# Fitting a nanobody to the strands and loops of a DUF5666 domain

The site on this DUF5666 domain-containing protein poses a mixed chemical problem. Its strands place leucine, valine and tryptophan among threonine, lysine and aspartate, so a binder has to cover greasy surface without leaving buried polar groups short of partners.

Target sequence: MERISNVSVLGVDLTQSKLTVWRKKHDSGRIIDVLTTFFVVKNTQIKDMHSNTLYLTSIKPKDRVTVDFVKEKDGRFIASNVVMVAKLHGRR

Starting nanobody: QVQLVESGGGLVQAGGSLRLSCAASGFTSSVHLMAWYRQAPGKEREWVAAISIQWGYTKYADSVKGRFTISRDNAKNTVYLQMNSLKPEDTAVYYCYVDLRKEYWGQGTQVTVSA

Co-folded model of the target and the binder:
């Protein structure tokens, strides 16, 4: 199981149950910008920092999340755990 | 069937501008995210800009921030990449990208920036 910590949400796809984040990655001595898409499945847990249950509809662009995931052999990233670590400028 | 058609590439002097277009068609559901990637000779394909179609939220790679602007046509699944203050380092094939049930890529449009 792998983890990407405190990354910015670019968007969610409620129809396909996907979460896309933007992050910086070290690659051969360089820092590059990458997009990473996670599949959100039945067993995926979505929570805030206080362990309150959230849902994919709770996550919005510019929110920050930590994602625990497994990489499948077909190359898909399956989210096991998503923690909302910051919301954009309070609640609306 | 899904089609992505890029246009607007070409040869331009450093400091110049180009506007790329990507028209997406053949979808049975709404596209939620569109992006531009680029690949220079001998380098890996790299992300350039993305737009969340539903939210209008845009994000850019640091190498193009402040120079490139991604936007969309409100009536269509069409996105644009306005490229200003072009540099020779921006020379690459530019690809349109859509994430739906699977990843879709356009054929690419060449952008060449001469000194």
């Amino acid at each position: 199981m792998e983890r990407i910590s405190n990354v910015s949400v670019l968007g969610v796809d409620l129809t396909q149950s996907k979460l896309t984040v933007w992050r910086k990655k070290h690659d051969s001595g360089r820092i590059i910008d990458v997009l990473t898409t996670f599949f959100v499945v039945k067993n995926t847990q979505i929570k805030d920092m206080h362990s309150n249950t959230l849902y994919l509809t709770s996550i919005k662009p510019k929110d920050r999340v930590t994602v625990d995931f497994v990489k499948e052999k077909d190359g898909r990233f399956i989210a096991s755990n998503v923690v909302m670590v910051a919301k954009l400028h309070g609640r609306r | 069937q899904v089609q992505l058609v890029e246009s607007g590439g070409g040869l331009v002097q450093a400091g110049g501008s180009l506007r790329l277009s990507c028209a997406a068609s053949g979808f049975t559901s709404s596209v939620h995210l569109m992006a531009w990637y680029r690949q220079a000779p001998g380098k890996e394909r790299e992300w350039v800009a993305a737009i969340s179609i539903q939210w209008g939220y845009t994000k850019y790679a640091d190498s193009v921030k402040g120079r490139f602007t991604i936007s969309r046509d409100n009536a269509k699944n069409t996105v644009y990449l306005q490229m200003n203050s072009l540099k020779p380092e921006d020379t690459a094939v530019y690809y349109c990208y859509v994430d739906l049930r699977k990843e879709y890529w356009g054929q690419g449009t060449q952008v060449t920036v001469s000194a």

Every verdict on binding here comes from a prediction, and the structures too are computed rather than measured. Numbering runs sequentially along each chain and follows no antibody scheme. All changes are in the nanobody, and target residues are marked as such. Each variant is built on the best design so far and compared with it.

## The CDR loops around target Lys18 and Pro61

The first variant changes Leu33 to Pro in CDR1, Trp55 to Tyr in CDR2 and Leu100 to Val in CDR3, and it underperforms in silico. Originally, Leu33 rests against target Leu10 and Thr20, Trp55 covers target Pro61, and the Leu100 backbone hydrogen-bonds to target Lys18. The variant has no reliable placement. Proline may distort CDR1, but its effect cannot be separated from the others.

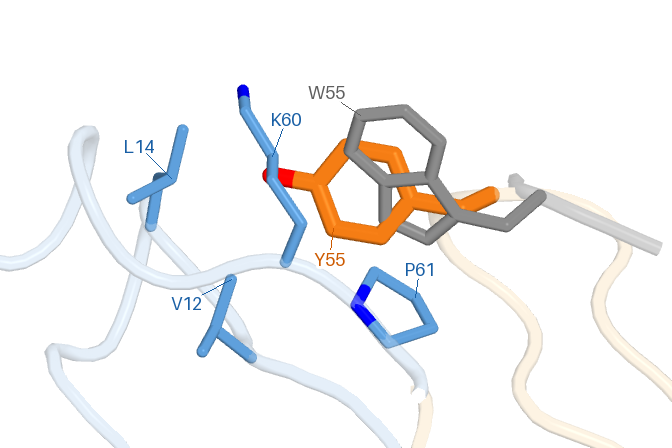
Trp55 to Tyr near target Val12 and Pro61, with the old side chain gray, the new one orange and target residues blue. The close-ups each come from a single predicted structure, whose polar contacts are dashed; only those that persist from model to model count as bonds in the text.

Changing Asp99 to Gly and Leu100 to Phe, both in CDR3, also underperforms. Glycine cannot keep the salt bridge from Asp99 to target Lys18 and may loosen the loop, though the modelled complex is too uncertain to confirm that.

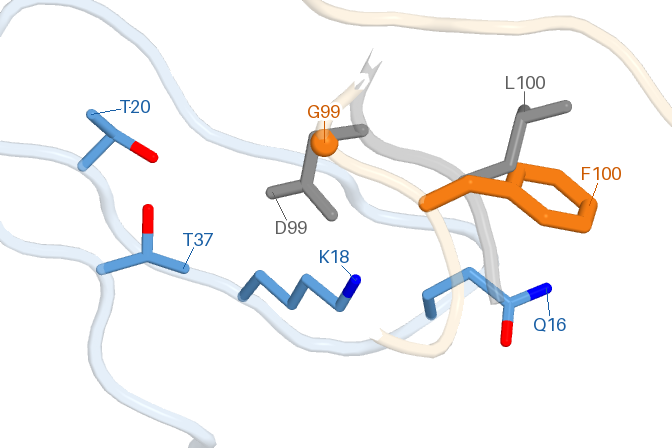
Asp99 to Gly and Leu100 to Phe beside target Gln16, Lys18 and Thr37.

With His32 to Tyr in CDR1 and Leu100 to Ser, the prediction stays about level, and neither change is kept. His32 touches and hydrogen-bonds to target Asp13, whereas tyrosine spreads over target Gly11, Val12, Asp13 and Lys18 and bonds to target Thr20. The Ser100 backbone bonds to target Gln16 as well as Lys18. Broader contact brings no clear gain here.

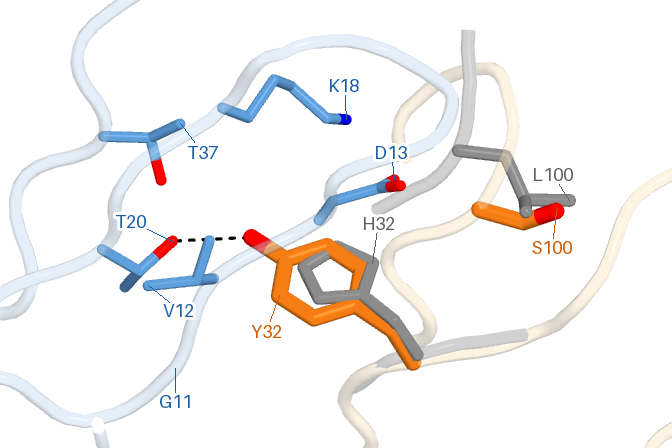
His32 to Tyr and Leu100 to Ser among target Gly11, Asp13, Lys18 and Thr20.

Ala50 to Gly in CDR2, paired with Leu100 to Val, roughly ties with the starting design, which stays in place. Ala50 only grazes target Leu10 and Leu35, and glycine still brushes the former. Val100 retains the bond to target Lys18, plausibly because it comes from the backbone.

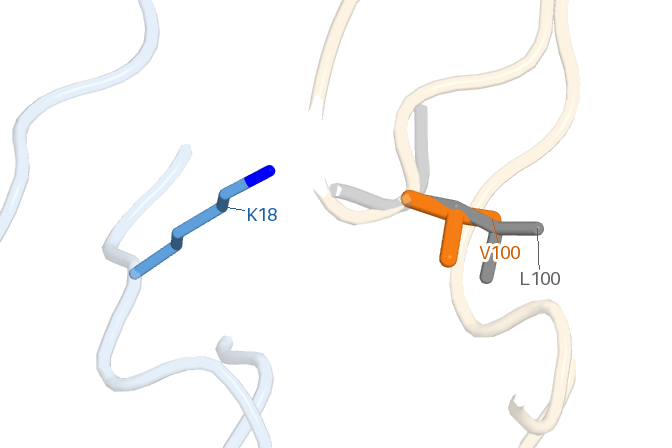
Leu100 to Val next to target Lys18.

## The patch around target Leu10

A variant combining Leu33 to Val, Ala50 to Val and, in CDR2, Lys59 to Arg underperforms in silico. The original residues meet target Leu10, Thr20 and Trp22, with Lys59 lying against the tryptophan. The branched valines may fit this patch poorly, but there is no dependable structure to check.

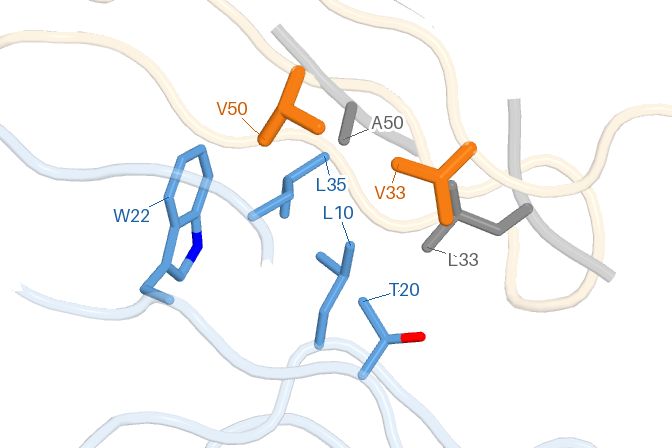
Leu33 to Val and Ala50 to Val facing target Leu10, Thr20, Trp22 and Leu35.

Tyr57 to Trp in CDR2 together with Asp99 to Leu underperforms as well. Tyr57 lies across target Leu10, Pro61 and Lys62, where a larger ring might not fit, and leucine gives up the salt bridge to target Lys18. The new contacts are unresolved, so neither change can take the blame alone.

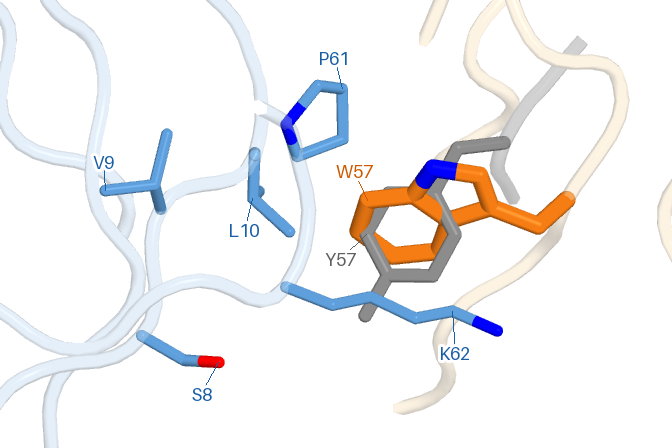
Tyr57 to Trp near target Leu10, Pro61 and Lys62.

## Target Thr37, Gln16 and their neighbours

Changing Trp55 to Ser, Asp99 to Leu and Leu100 to Ser gives a variant that outperforms the starting design in silico, and all three carry forward. Ser55 keeps only a trace of the contact with target Pro61. Leu99 trades the salt bridge for packing against target Thr37, while Ser100 preserves the backbone bond to target Lys18.

CDR1 adjusts too: Ser30 gains hydrogen bonds to target Gln16, His32 reaches target Val12 but loses its bond to target Asp13, and Leu33 leaves target Leu10. A salt bridge competing with water may be worth less than nonpolar contact with threonine, although no single change is isolated.

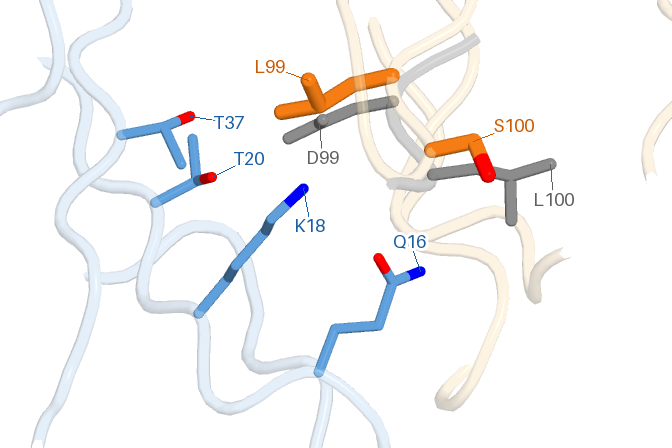
Asp99 to Leu and Leu100 to Ser beside target Gln16, Lys18 and Thr37.

His32 to Lys with Leu33 to Gln underperforms the new best design so far. His32 sits against target Val12, Asp13 and Lys18 and bonds to target Thr20, which Leu33 also touches. The replacements cannot be placed with confidence. Flexible polar chains probably cover this surface less well, and Lys32 could be repelled by target Lys18.

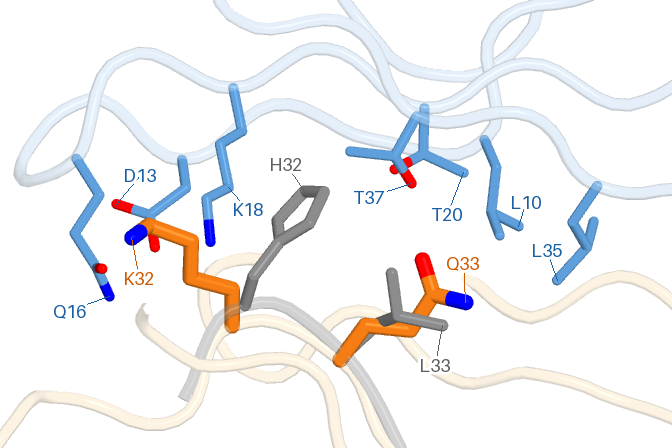
His32 to Lys and Leu33 to Gln, laid onto the earlier design's pose, near target Asp13, Lys18 and Thr20.

Ser29 to Asp and Ser30 to Ile in CDR1, plus Tyr57 to His, underperform by a wide margin. Ser29 only skims target Gln16, but Ser30 hydrogen-bonds to it, and isoleucine has no hydroxyl to offer. Histidine also puts a more polar ring where Tyr57 meets target Leu10 and Pro61. Either could matter, but no trustworthy arrangement emerges.

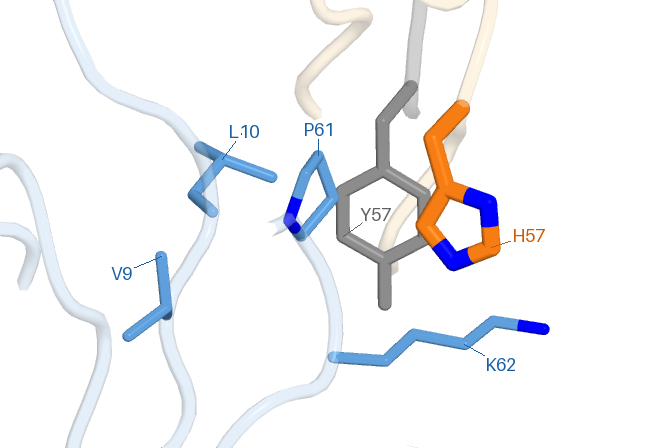
Tyr57 to His beside target Leu10, Pro61 and Lys62.

## The strands at target Gly11 and Thr20

The combination of His32 to Tyr, Leu33 to Ile and, in CDR2, Ser52 to Val outperforms in silico and becomes the best design so far. Tyr32 extends the histidine's packing to target Gly11 and Thr20, keeps the bond to the threonine, and adds hydrogen bonds to the backbone of both. Ile33 stays on target Thr20, and Val52 packs against target Leu10, which serine hardly reaches.

Elsewhere, framework Lys43 meets target Arg30, and Glu44 pairs with target Lys25 while approaching the like-charged target Asp27. Gln54 lets go of target Asp13, and Ser30 loses a bond to target Gln16. Since Tyr32 appears earlier in a tie, its value may depend on its neighbours.

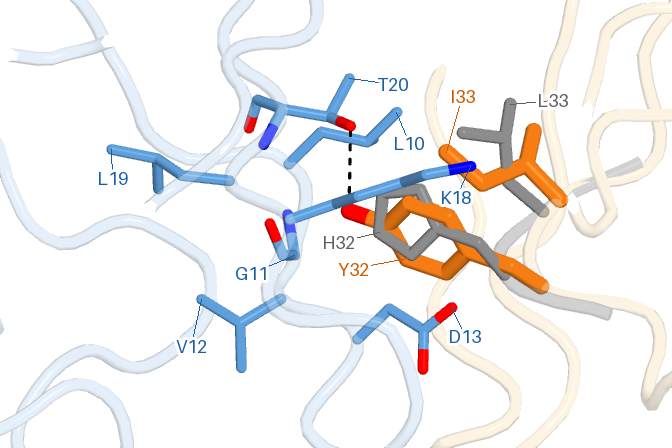
His32 to Tyr and Leu33 to Ile against target Leu10, Gly11, Lys18 and Thr20.

Tyr32 to Phe, with the reversions Ser55 to Trp and Leu99 to Asp, underperforms. The contact with target Pro61 and the salt bridge to target Lys18 return. However, Phe32 makes no hydrogen bonds and covers only target Gly11, Val12 and Asp13, while Arg101 in CDR3 loses its backbone bonds to target Gln16 and Lys18. The restored contacts apparently do not compensate.

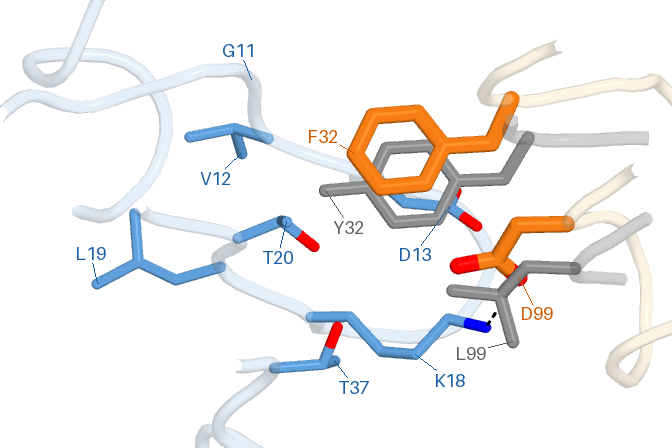
Tyr32 to Phe and Leu99 to Asp among target Gly11, Lys18, Thr20 and Thr37.

When Tyr32 to Phe comes with Arg101 to Pro, the variant underperforms heavily and has no convincing fit. Besides the missing hydroxyl, proline lacks an amide hydrogen and restricts the loop, which could disrupt backbone bonding to target Gln16 and Lys18.

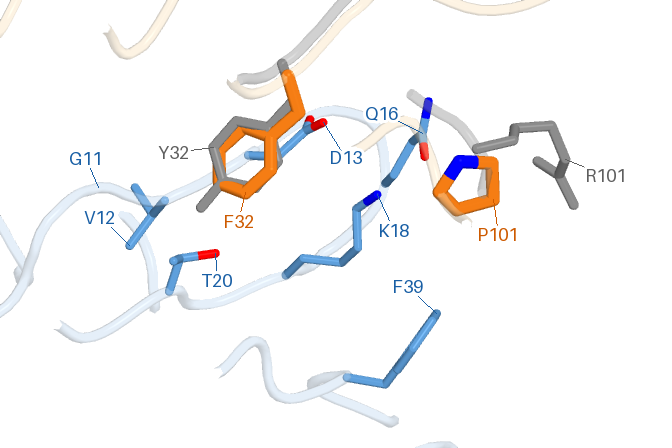
Tyr32 to Phe and Arg101 to Pro near target Gly11, Gln16, Lys18 and Thr20.

Ser30 to Asn, Val52 to Trp and Arg101 to Trp together fall far behind in silico. Ser30 by now only brushes target Thr15 and Gln16, so the tryptophans are likelier suspects, though their positions are uncertain. One may crowd target Leu10 where valine fits, and the other may disturb the CDR3 backbone bonds.

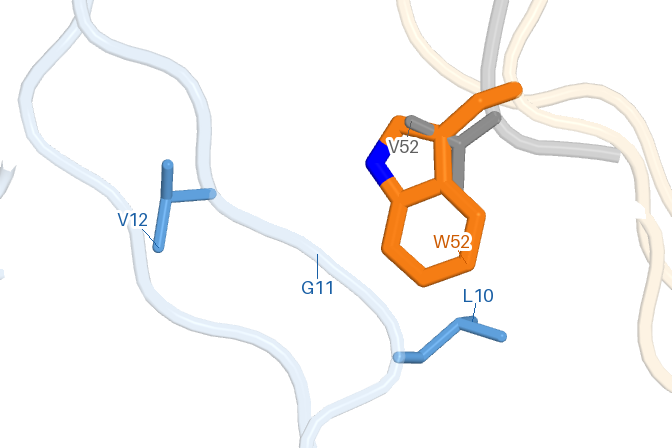
Val52 to Trp, laid onto the earlier design's pose, beside target Leu10, Gly11 and Val12.

A variant carrying Tyr32 to Ile and Leu99 to Gln also underperforms badly. Isoleucine has neither the ring nor the hydroxyl that engages target Gly11 and Thr20, and glutamine replaces the nonpolar partner of target Thr37 with an amide. Without a credible complex, these explanations remain inferences.

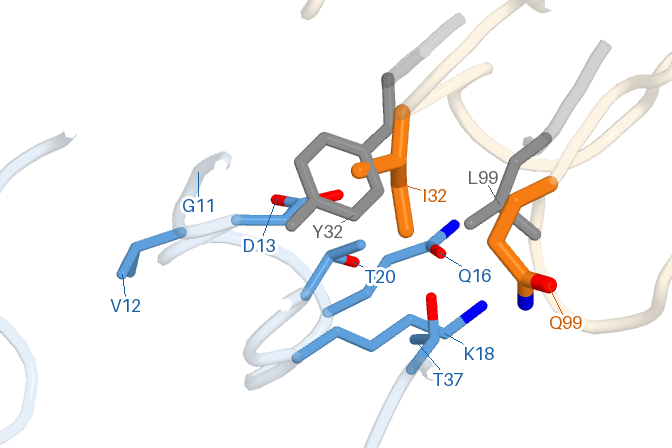
Tyr32 to Ile and Leu99 to Gln near target Gly11, Lys18, Thr20 and Thr37.

Tyr32 to Phe alongside Ser100 to Met underperforms in silico. Phe32 touches the same target residues as tyrosine, and Met100 keeps the backbone bond to target Lys18. What disappears is the hydrogen bonding to target Gly11 and Thr20. That points to the tyrosine hydroxyl, although methionine may carry a cost of its own.

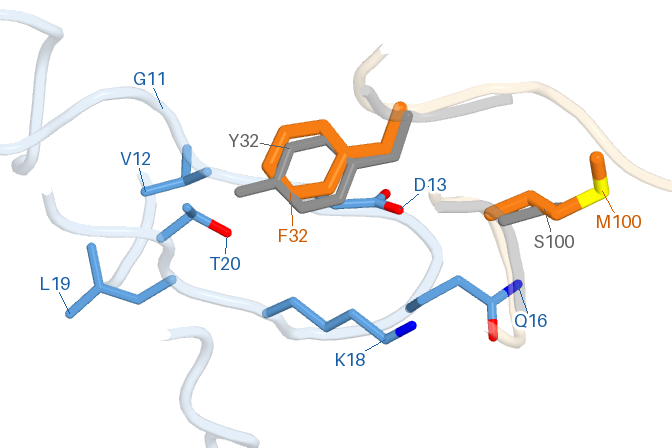
Tyr32 to Phe and Ser100 to Met beside target Gly11, Gln16, Lys18 and Thr20.

## CDR2 at target Pro61

With Val31 to Ile in CDR1 and Tyr57 to Ile, the variant outperforms the best design so far in silico, and both changes stay. Neither residue at position 31 holds a lasting target contact, and Ile57 keeps target Pro61 while giving up target Leu10 and Lys62.

Leu99 gains packing against target Lys18, and framework Asp62 approaches the like-charged target Asp33. The packing of Lys43 and the charge contacts of Glu44 are lost. These mixed shifts do not clearly explain the gain.

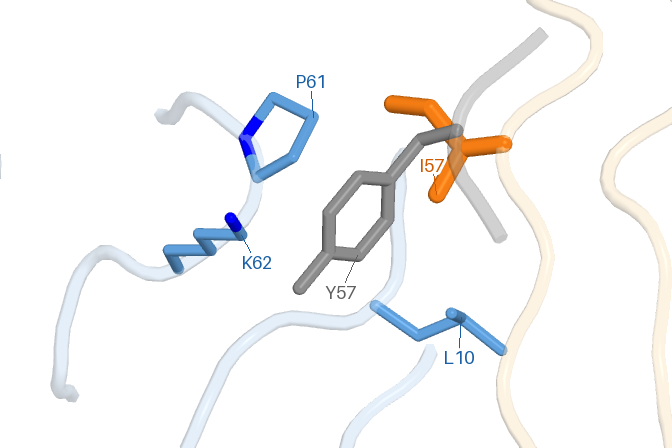
Tyr57 to Ile near target Leu10, Pro61 and Lys62.

## The interface as a whole

That variant is the best overall. It far outperforms the start in silico, and its predicted interface is moderately confident. It carries Ile31, Tyr32, Ile33, Val52, Ser55, Ile57, Leu99 and Ser100.

Final nanobody: QVQLVESGGGLVQAGGSLRLSCAASGFTSSIYIMAWYRQAPGKEREWVAAIVIQSGITKYADSVKGRFTISRDNAKNTVYLQMNSLKPEDTAVYYCYVLSRKEYWGQGTQVTVSA

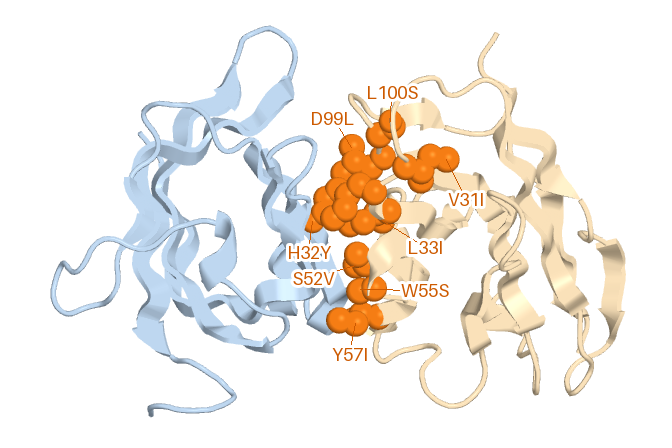
The final complex, with the target pale blue, the nanobody pale orange and side chains that differ from the start as orange spheres.

The predictions favor tyrosine at position 32, with its ring across the target strands and its hydroxyl available to target Gly11 and Thr20. Around it they favor aliphatic side chains, each introduced alongside other changes: Ile33 on target Thr20, Val52 on target Leu10, Ile57 on target Pro61, and Leu99 on target Lys18 and Thr37.

Positions 30, 100 and 101 supply backbone bonds to target Gln16 or Lys18, so loop shape probably matters there, and position 100 keeps its bond with several different side chains. Unchanged residues complete the interface: Lys59 lies on target Leu10 and Trp22, Trp47 covers target Asp33 and Leu35, and Asp62 pairs with target Lys24.

Judging from the combinations tried, the predictions disfavor removing the Tyr32 hydroxyl, putting proline at 33 or 101, placing flexible polar chains at 32 and 33, and adding tryptophan at 52, 57 or 101.